Redesigning a nanobody against a NUDIX domain protein

A tryptophan on a loop marks this binding site, with a histidine, a cysteine and a proline following it along the chain. The target is a NUDIX domain-containing protein from the Terrabacteria group, and the binder is a nanobody. Every structure and effect on binding described here is a prediction model's best guess, plausible but never measured.

Target sequence: MDVTYSTSEGRFNYRVGAVAVDEGQLLVMRDWHCPYLYLPGGKVELHETAEDAVLRELREEMRAEARIVRPLWLSQAFFTEDASGERFHELCLYFLVSLPDSLSASHGETFSCEESGRRNAFFWLPFEQLEREYLYPSFIKSAIFDLPEHLELVSEVE

Starting nanobody: QVKLQQSGGGLVQPGGSLRLSCAASESIADINLVGWYRQAPGNQRELVATINRDGGTDYADSVKGRFTISRDNAKNTVYLQMNNLEPGDTAVYYCNLLMARGVRSYLSYWGQGTQVTVSS

In silico complex, binder last:
Amino acid sequence: MDVTYSTSEGRFNYRVGAVAVDEGQLLVMRDWHCPYLYLPGGKVELHETAEDAVLRELREEMRAEARIVRPLWLSQAFFTEDASGERFHELCLYFLVSLPDSLSASHGETFSCEESGRRNAFFWLPFEQLEREYLYPSFIKSAIFDLPEHLELVSEVE
Amino acid sequence: QVKLQQSGGGLVQPGGSLRLSCAASESIADINLVGWYRQAPGNQRELVATINRDGGTDYADSVKGRFTISRDNAKNTVYLQMNNLEPGDTAVYYCNLLMARGVRSYLSYWGQGTQVTVSS
Repeated sequence: MDVTYSTSEGRFNYRVGAVAVDEGQLLVMRDWHCPYLYLPGGKVELHETAEDAVLRELREEMRAEARIVRPLWLSQAFFTEDASGERFHELCLYFLVSLPDSLSASHGETFSCEESGRRNAFFWLPFEQLEREYLYPSFIKSAIFDLPEHLELVSEVE
Repeated sequence: QVKLQQSGGGLVQPGGSLRLSCAASESIADINLVGWYRQAPGNQRELVATINRDGGTDYADSVKGRFTISRDNAKNTVYLQMNNLEPGDTAVYYCNLLMARGVRSYLSYWGQGTQVTVSS
């Protein structure tokens, strides 16, 4: 059961995100319905550690057995979703991870196609290209050049 | 507010071609994603082609190799070139423009729809 709840005042989410780097490139994903790129990740489940959640999400989305290197950021984000008008209060823990060599930057896109024509693609994006992309979380565009050694708090207020 | 005016549809015989146009009231240079959707009677609206800001394209398997999406930022217009049309391509076609607004929010603009009919 996902750690999420809805009230008359908005929605709370607890999420994790994975930062994977290889040869000066960042692993990102795109759903072809969405105008933005984002990091692999998902919601934390009840009674699940954030570390286990990020590893589980990578297994589910990419069939990847990753390893945690270290935590990077705790992000608190406050935004409104246009489609629903719902106000979000979101916590997201980001982890630096290492991927198996079989998923190195030289590999092509991975996608899945479900009913209704939804497509997800994973690909490696060079650091020098991040600034021109619509990428969530946006702070990664600068932070990727100096990843913290200890967990840092980030606030994203819309 | 971006307004979209579609044109270029109509009736065509199998194997024929049509080019759909979608003209925007404002600059489209900053539009993050352009999509063309179609909806046949009794079906859900389906995405058939996309082009992102950097010119990258993607297509539904059912139209790949026959349809080409493009954008002309100077004319604030997006196009769908449809070749080798089949009766199964009969639908109302909609253009869709998505523009970033915030962290994970975007504005969505829709054209009015253009009927394409492929006679048998």

Residues are numbered sequentially along each chain, with no antibody scheme. Each mutant is made from, and compared with, the current lead, which at first is the starting nanobody.

1. What does reversing a charge in CDR2 with D54R do? The predicted effect is positive, and the mutant becomes the current lead. Binder Asp54 sits close to another negative side chain, target Glu133, whereas Arg54 forms a salt bridge with it. Turning repulsion into attraction probably explains the gain.

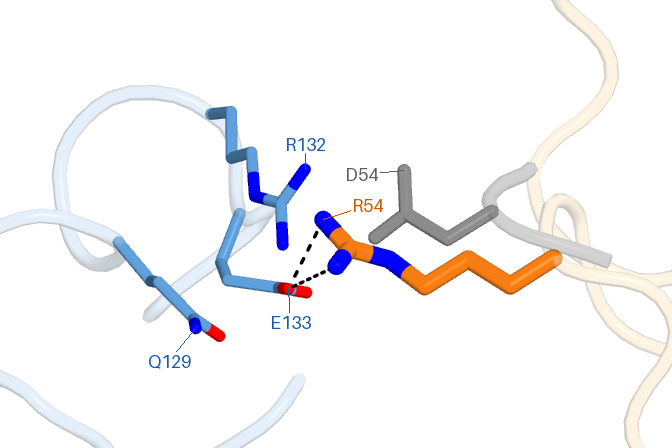
D54R near target Gln129, Arg132 and Glu133, with the old side chain gray, the new one orange and target residues blue. The close-ups each come from a single predicted structure, whose polar contacts are dashed; a bond that most other predictions lack is treated as absent in the text.

2. How does G56D, two positions along, fare? It is expected to enhance affinity and is carried forward. Gly56 has no steady contact, but Asp56 lies against target Arg30 and forms a salt bridge. Binder Asp58 now pairs with Arg30 too, suggesting that this arginine accommodates two acidic partners.

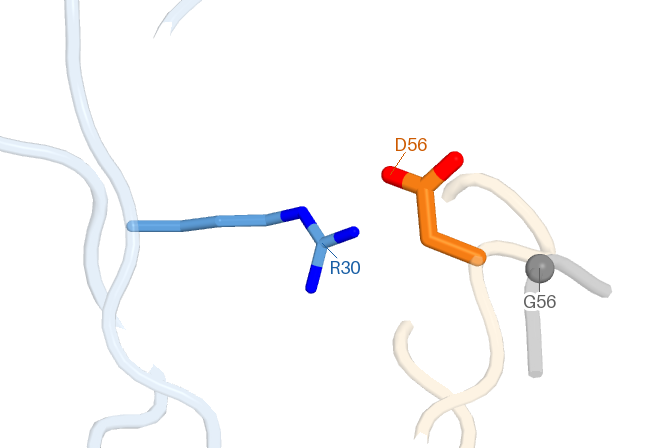
G56D beside target Arg30.

3. What happens when D58N swaps a CDR2 acid for its amide? The predicted effect is strongly negative. Asp58 pairs with target Arg30 and rests against target Trp32, while the mutant cannot be placed reliably on the target. Asparagine is nearly the same size, so the lost charge is the likely cause.

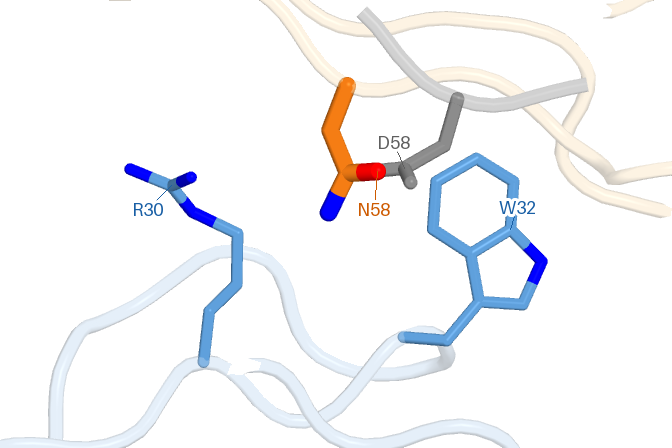
D58N with target Arg30 and Trp32.

4. What comes of combining L98A and G102N in CDR3? The pair is expected to reduce affinity and is dropped. Ala98 still touches target Pro35, as leucine does. Gly102 makes a backbone hydrogen bond to target Tyr134, but Asn102 only grazes that residue and target Glu158. The lost bond may matter, though neither substitution is tested alone.

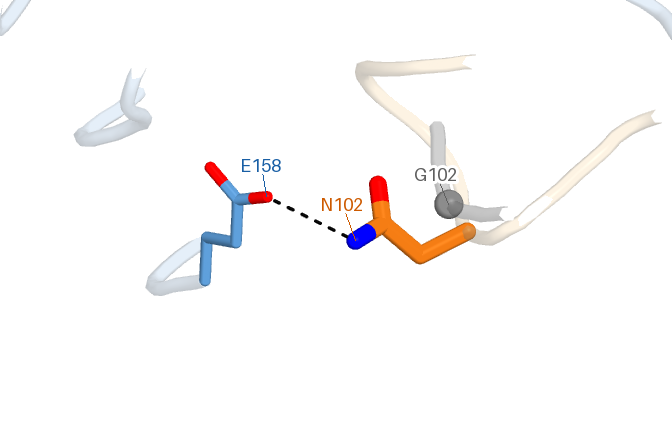
G102N beside target Glu158.

5. Does Y59H, a smaller ring in CDR2, make a difference? The predicted effect is neutral, so the current lead stays. Tyr59 bonds through its backbone to target Arg119, whereas His59 merely brushes target Trp32. That hydrogen bond appears to be dispensable.

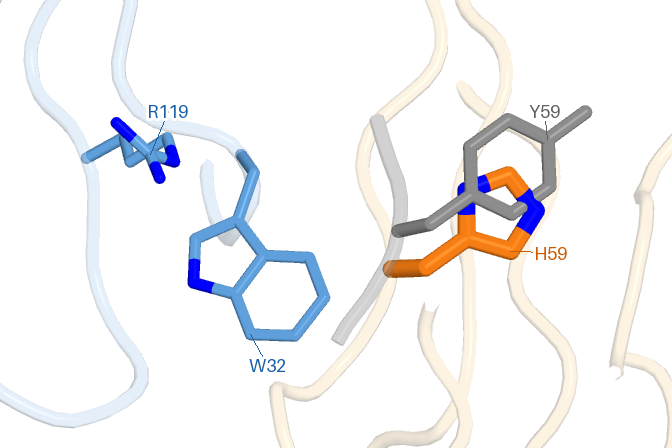
Y59H with target Trp32 and Arg119.

6. How does CDR3 take an aromatic ring, with V103F? The substitution is expected to enhance affinity and joins the current lead. Val103 lies against target Tyr136 and Glu158, while Phe103 meets Ser138 and Glu158 and keeps a backbone bond to the latter. Binder Ser105 and Leu107 gain backbone bonds to target Glu158 and Asp82, respectively, so the ring may help seat the whole loop.

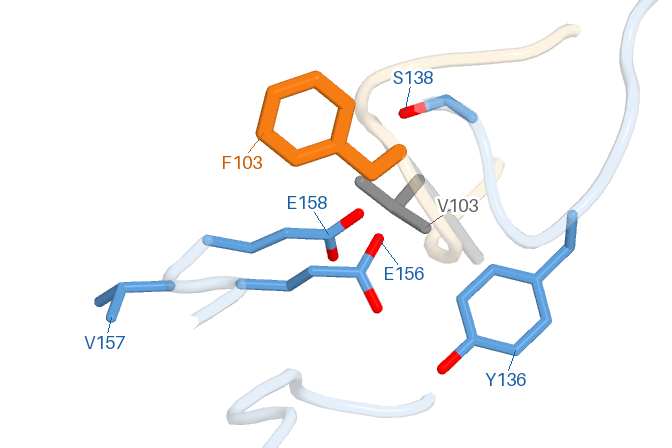
V103F among target Tyr136, Ser138, Glu156, Val157 and Glu158.

7. What if Y59V removes that CDR2 ring altogether? Predicted affinity is about the same, and tyrosine stays. In the current lead, Tyr59 only skims target Trp32 and Arg119, while Val59 makes a backbone bond to Arg119. Three different residues fare alike here, suggesting that the side chain contributes little.

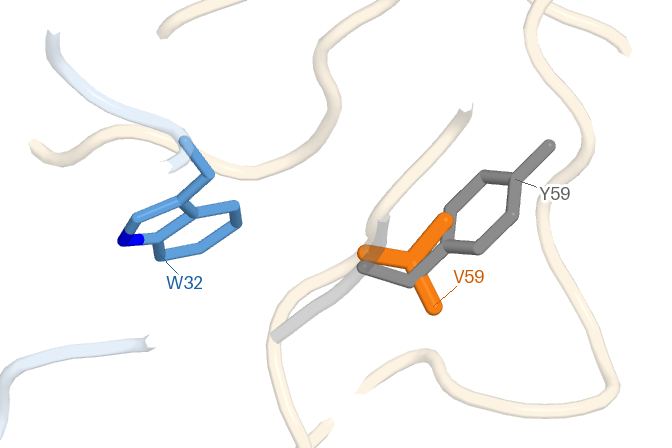
Y59V near target Trp32.

8. What follows from R54Y in CDR2 together with L107I in CDR3? A large loss of affinity is expected. Tyr54 hydrogen-bonds to target Glu133 but gives up arginine's salt bridge and its contact with target Phe123. Ile107 loses leucine's backbone bond to target Asp82. The missing charge is a plausible cause, given the first mutant, but either substitution could contribute.

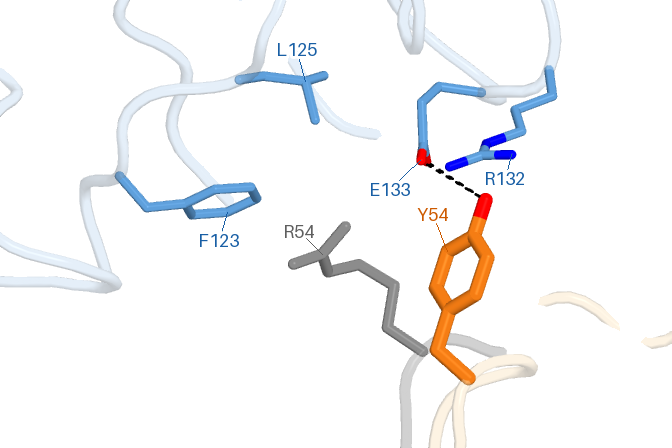
R54Y with target Phe123, Leu125, Arg132 and Glu133.

9. What does one extra methyl group, from S108T, do late in CDR3? Its predicted effect is positive, and it is kept. Ser108 has no lasting contact, whereas Thr108 takes over from binder Leu107 in making a backbone bond to target Asp82. Binder Phe103 also reaches target Phe79. The branched side chain may favor a loop shape that fits better.

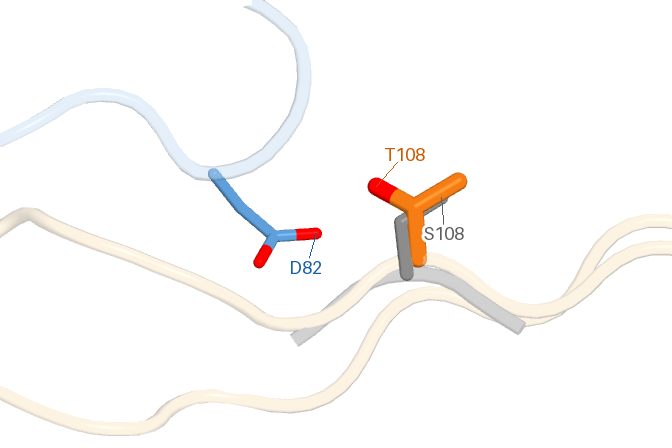
S108T beside target Asp82.

10. How does shortening a CDR1 side chain with L33A turn out? It is expected to reduce affinity sharply. Leu33 lies across target His33, Cys34 and Pro35, and with alanine no trustworthy complex emerges. A lone methyl group is probably too small to cover this stretch of loop.

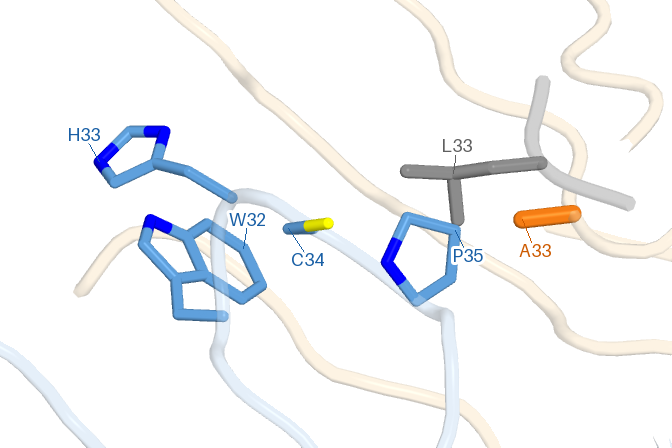
L33A with target Trp32, His33, Cys34 and Pro35.

11. Does adding a charge to CDR3 with M99R matter? The predicted effect is negligible, and methionine stays. Neither side chain makes steady contact with the target, so the new charge presumably has no partner to act on.

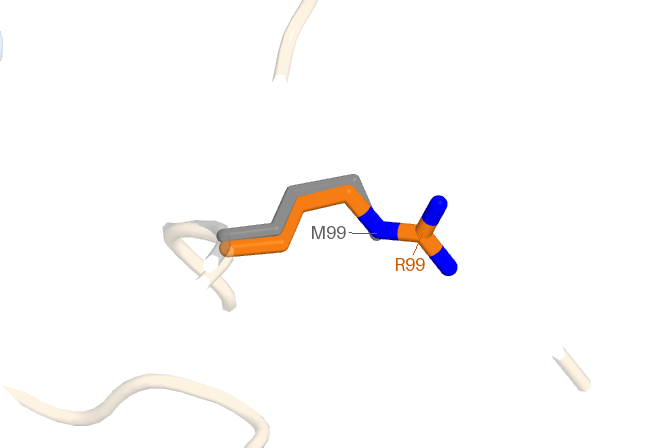
M99R, with no target residue near enough to draw.

12. What about D56S, a small polar residue in CDR2? The predicted effect is negative. Asp56 forms a salt bridge with target Arg30, which Ser56 hardly reaches. The aspartate also sits near the like charge of target Glu109, but its advantage over both glycine and serine suggests that the attraction outweighs this cost.

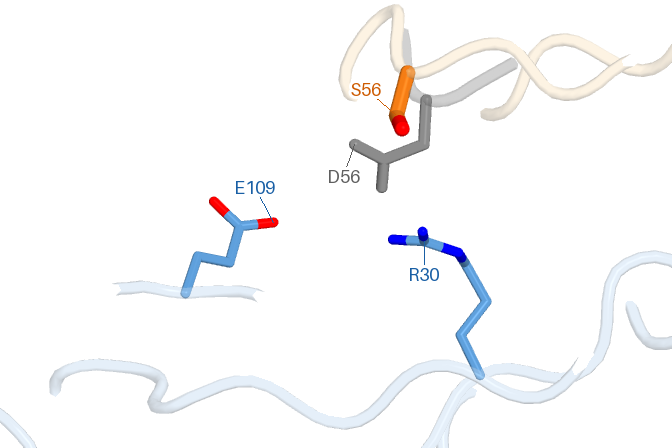
D56S with target Arg30 and Glu109.

13. How does CDR3 respond to F103P? Affinity is expected to fall. In the current lead, Phe103 touches target Ala77, Phe79, Tyr136, Glu156, Val157 and Glu158. Proline keeps only the contact with Glu158 and loses the backbone bond to it. Its compact ring probably cannot span the surface that phenylalanine covers.

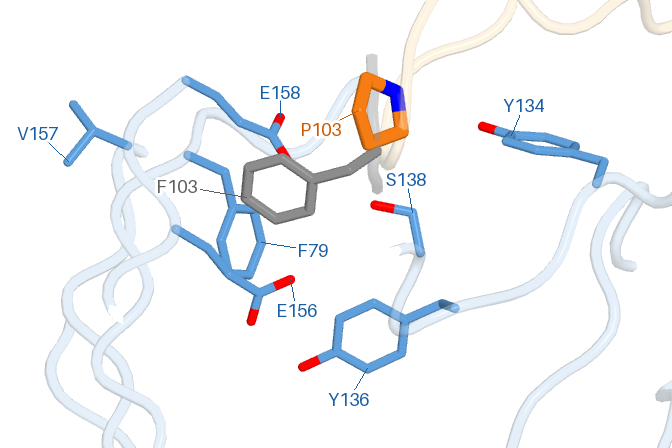
F103P among target residues including Phe79, Tyr136, Val157 and Glu158.

14. What do G55S in CDR2 and L98K in CDR3 do together? They are expected to enhance affinity, and both enter the current lead. Position 55 has no steady contact before or after, and Lys98 rests on target Pro35 as leucine does, so the local contacts do not explain the gain. Elsewhere, binder Arg104 gains a salt bridge to target Glu81, Ser105 a bond to the backbone of target Thr80, and Tyr106 a contact with target Tyr134. The benefit may be indirect, and neither substitution can be credited alone.

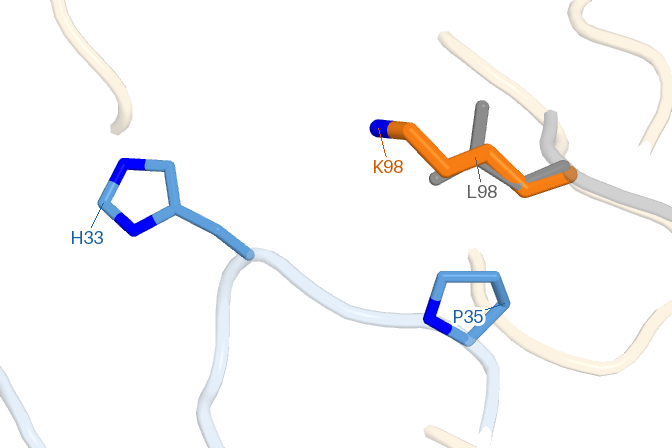
L98K near target His33 and Pro35.

15. What is the result of T50L, a larger and more hydrophobic residue in CDR2? The predicted effect is very negative. Both side chains touch target Trp32, but their neighbors rearrange. Binder Leu33, Asn52 and Asp56 gain contact with the tryptophan, while framework Leu47 loses target Trp32 and His33, and binder Arg54 loses target Phe123. The extra bulk seems to shift how the nanobody sits.

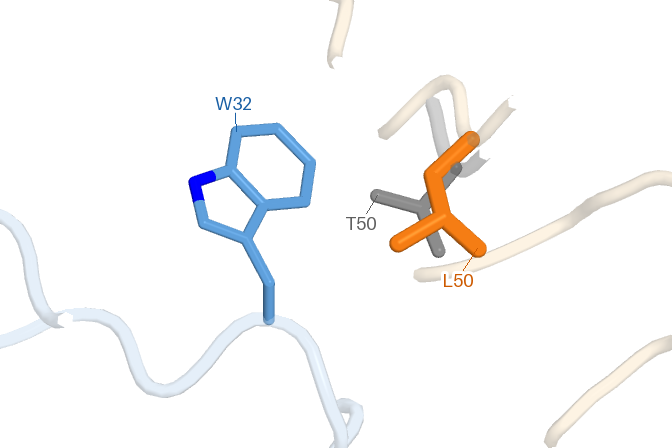
T50L beside target Trp32.

16. Where does pairing K98Y with F103N in CDR3 take the design? It is expected to reduce affinity greatly. Tyr98 still meets target Pro35, but Asn103 retains only Glu158 from phenylalanine's broad patch on the target. Binder Arg104 also loses its salt bridge to target Glu81 and its backbone bonds to Tyr134 and Glu158. Losing the phenyl ring is a likely factor, as with proline, though Tyr98 may share the blame.

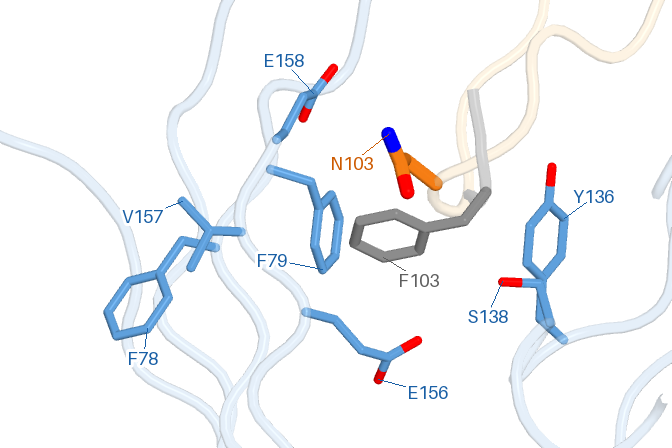
F103N among target residues including Phe79, Tyr136, Glu156 and Glu158.

17. How does L33I, a swap between isomers in CDR1, compare? The predicted effect is negative, and by a wide margin. Ile33 keeps target Cys34 and Pro35 but trades His33 for Trp32. In CDR3, Arg104 loses its bridge to target Glu81, and Tyr106 its contact with target Tyr134. Taken with the alanine mutant, this suggests that leucine's shape matters as well as its size.

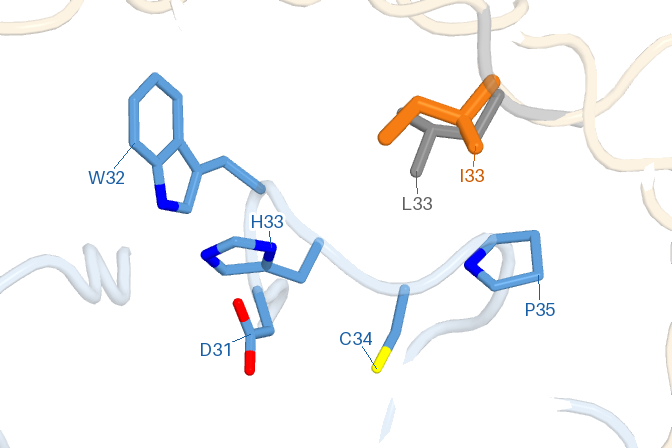
L33I with the target stretch from Asp31 to Pro35.

18. What does removing a CDR3 hydroxyl with S105A do? The mutant is expected to reduce affinity and is set aside. Ala105 keeps the backbone bonds to target Tyr134 and Glu158 but cannot make serine's side-chain hydrogen bonds to Glu158 and the Thr80 backbone. Binder Arg104 also switches from target Glu81 to Glu90. The hydroxyl probably helps pin the loop in place.

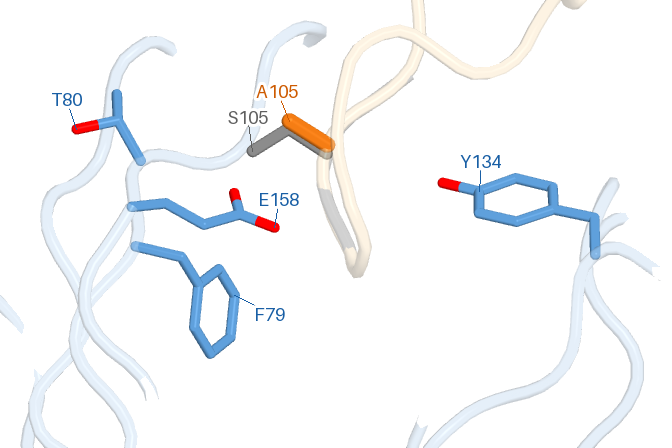
S105A with target Phe79, Thr80, Tyr134 and Glu158.

The best design overall is mutant 14, which carries D54R, G55S, G56D, L98K, V103F and S108T. It is predicted to bind far better than the starting nanobody, and its interface is modelled with confidence.

Final nanobody: QVKLQQSGGGLVQPGGSLRLSCAASESIADINLVGWYRQAPGNQRELVATINRRSDTDYADSVKGRFTISRDNAKNTVYLQMNNLEPGDTAVYYCNLKMARGFRSYLTYWGQGTQVTVSS

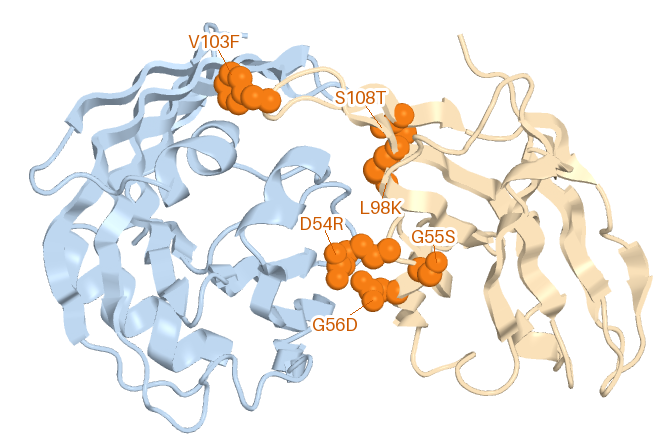
The final complex, with the target pale blue, the binder pale orange and side chains that differ from the start as orange spheres.

The predictions favor a binder whose CDR2 complements the target's charges, with arginine at 54 facing target Glu133 and aspartates at 56 and 58 facing target Arg30. Against the target loop from Trp32 to Pro35, they favor a close fit from leucine at 33 and the compact threonine at 50. In CDR3, they favor an aromatic ring at 103 for the patch around target Phe79 and Tyr136, a serine hydroxyl at 105 and threonine at 108. Binder Ser55 and Lys98 are supported only as a pair, while positions 59 and 99 seem indifferent to the substitutions tried. The changes predicted to cost affinity, and so best avoided, are neutralizing the paired CDR2 charges, shrinking or reshaping binder Leu33, adding bulk at 50, and removing the aromatic ring at 103 or the hydroxyl at 105.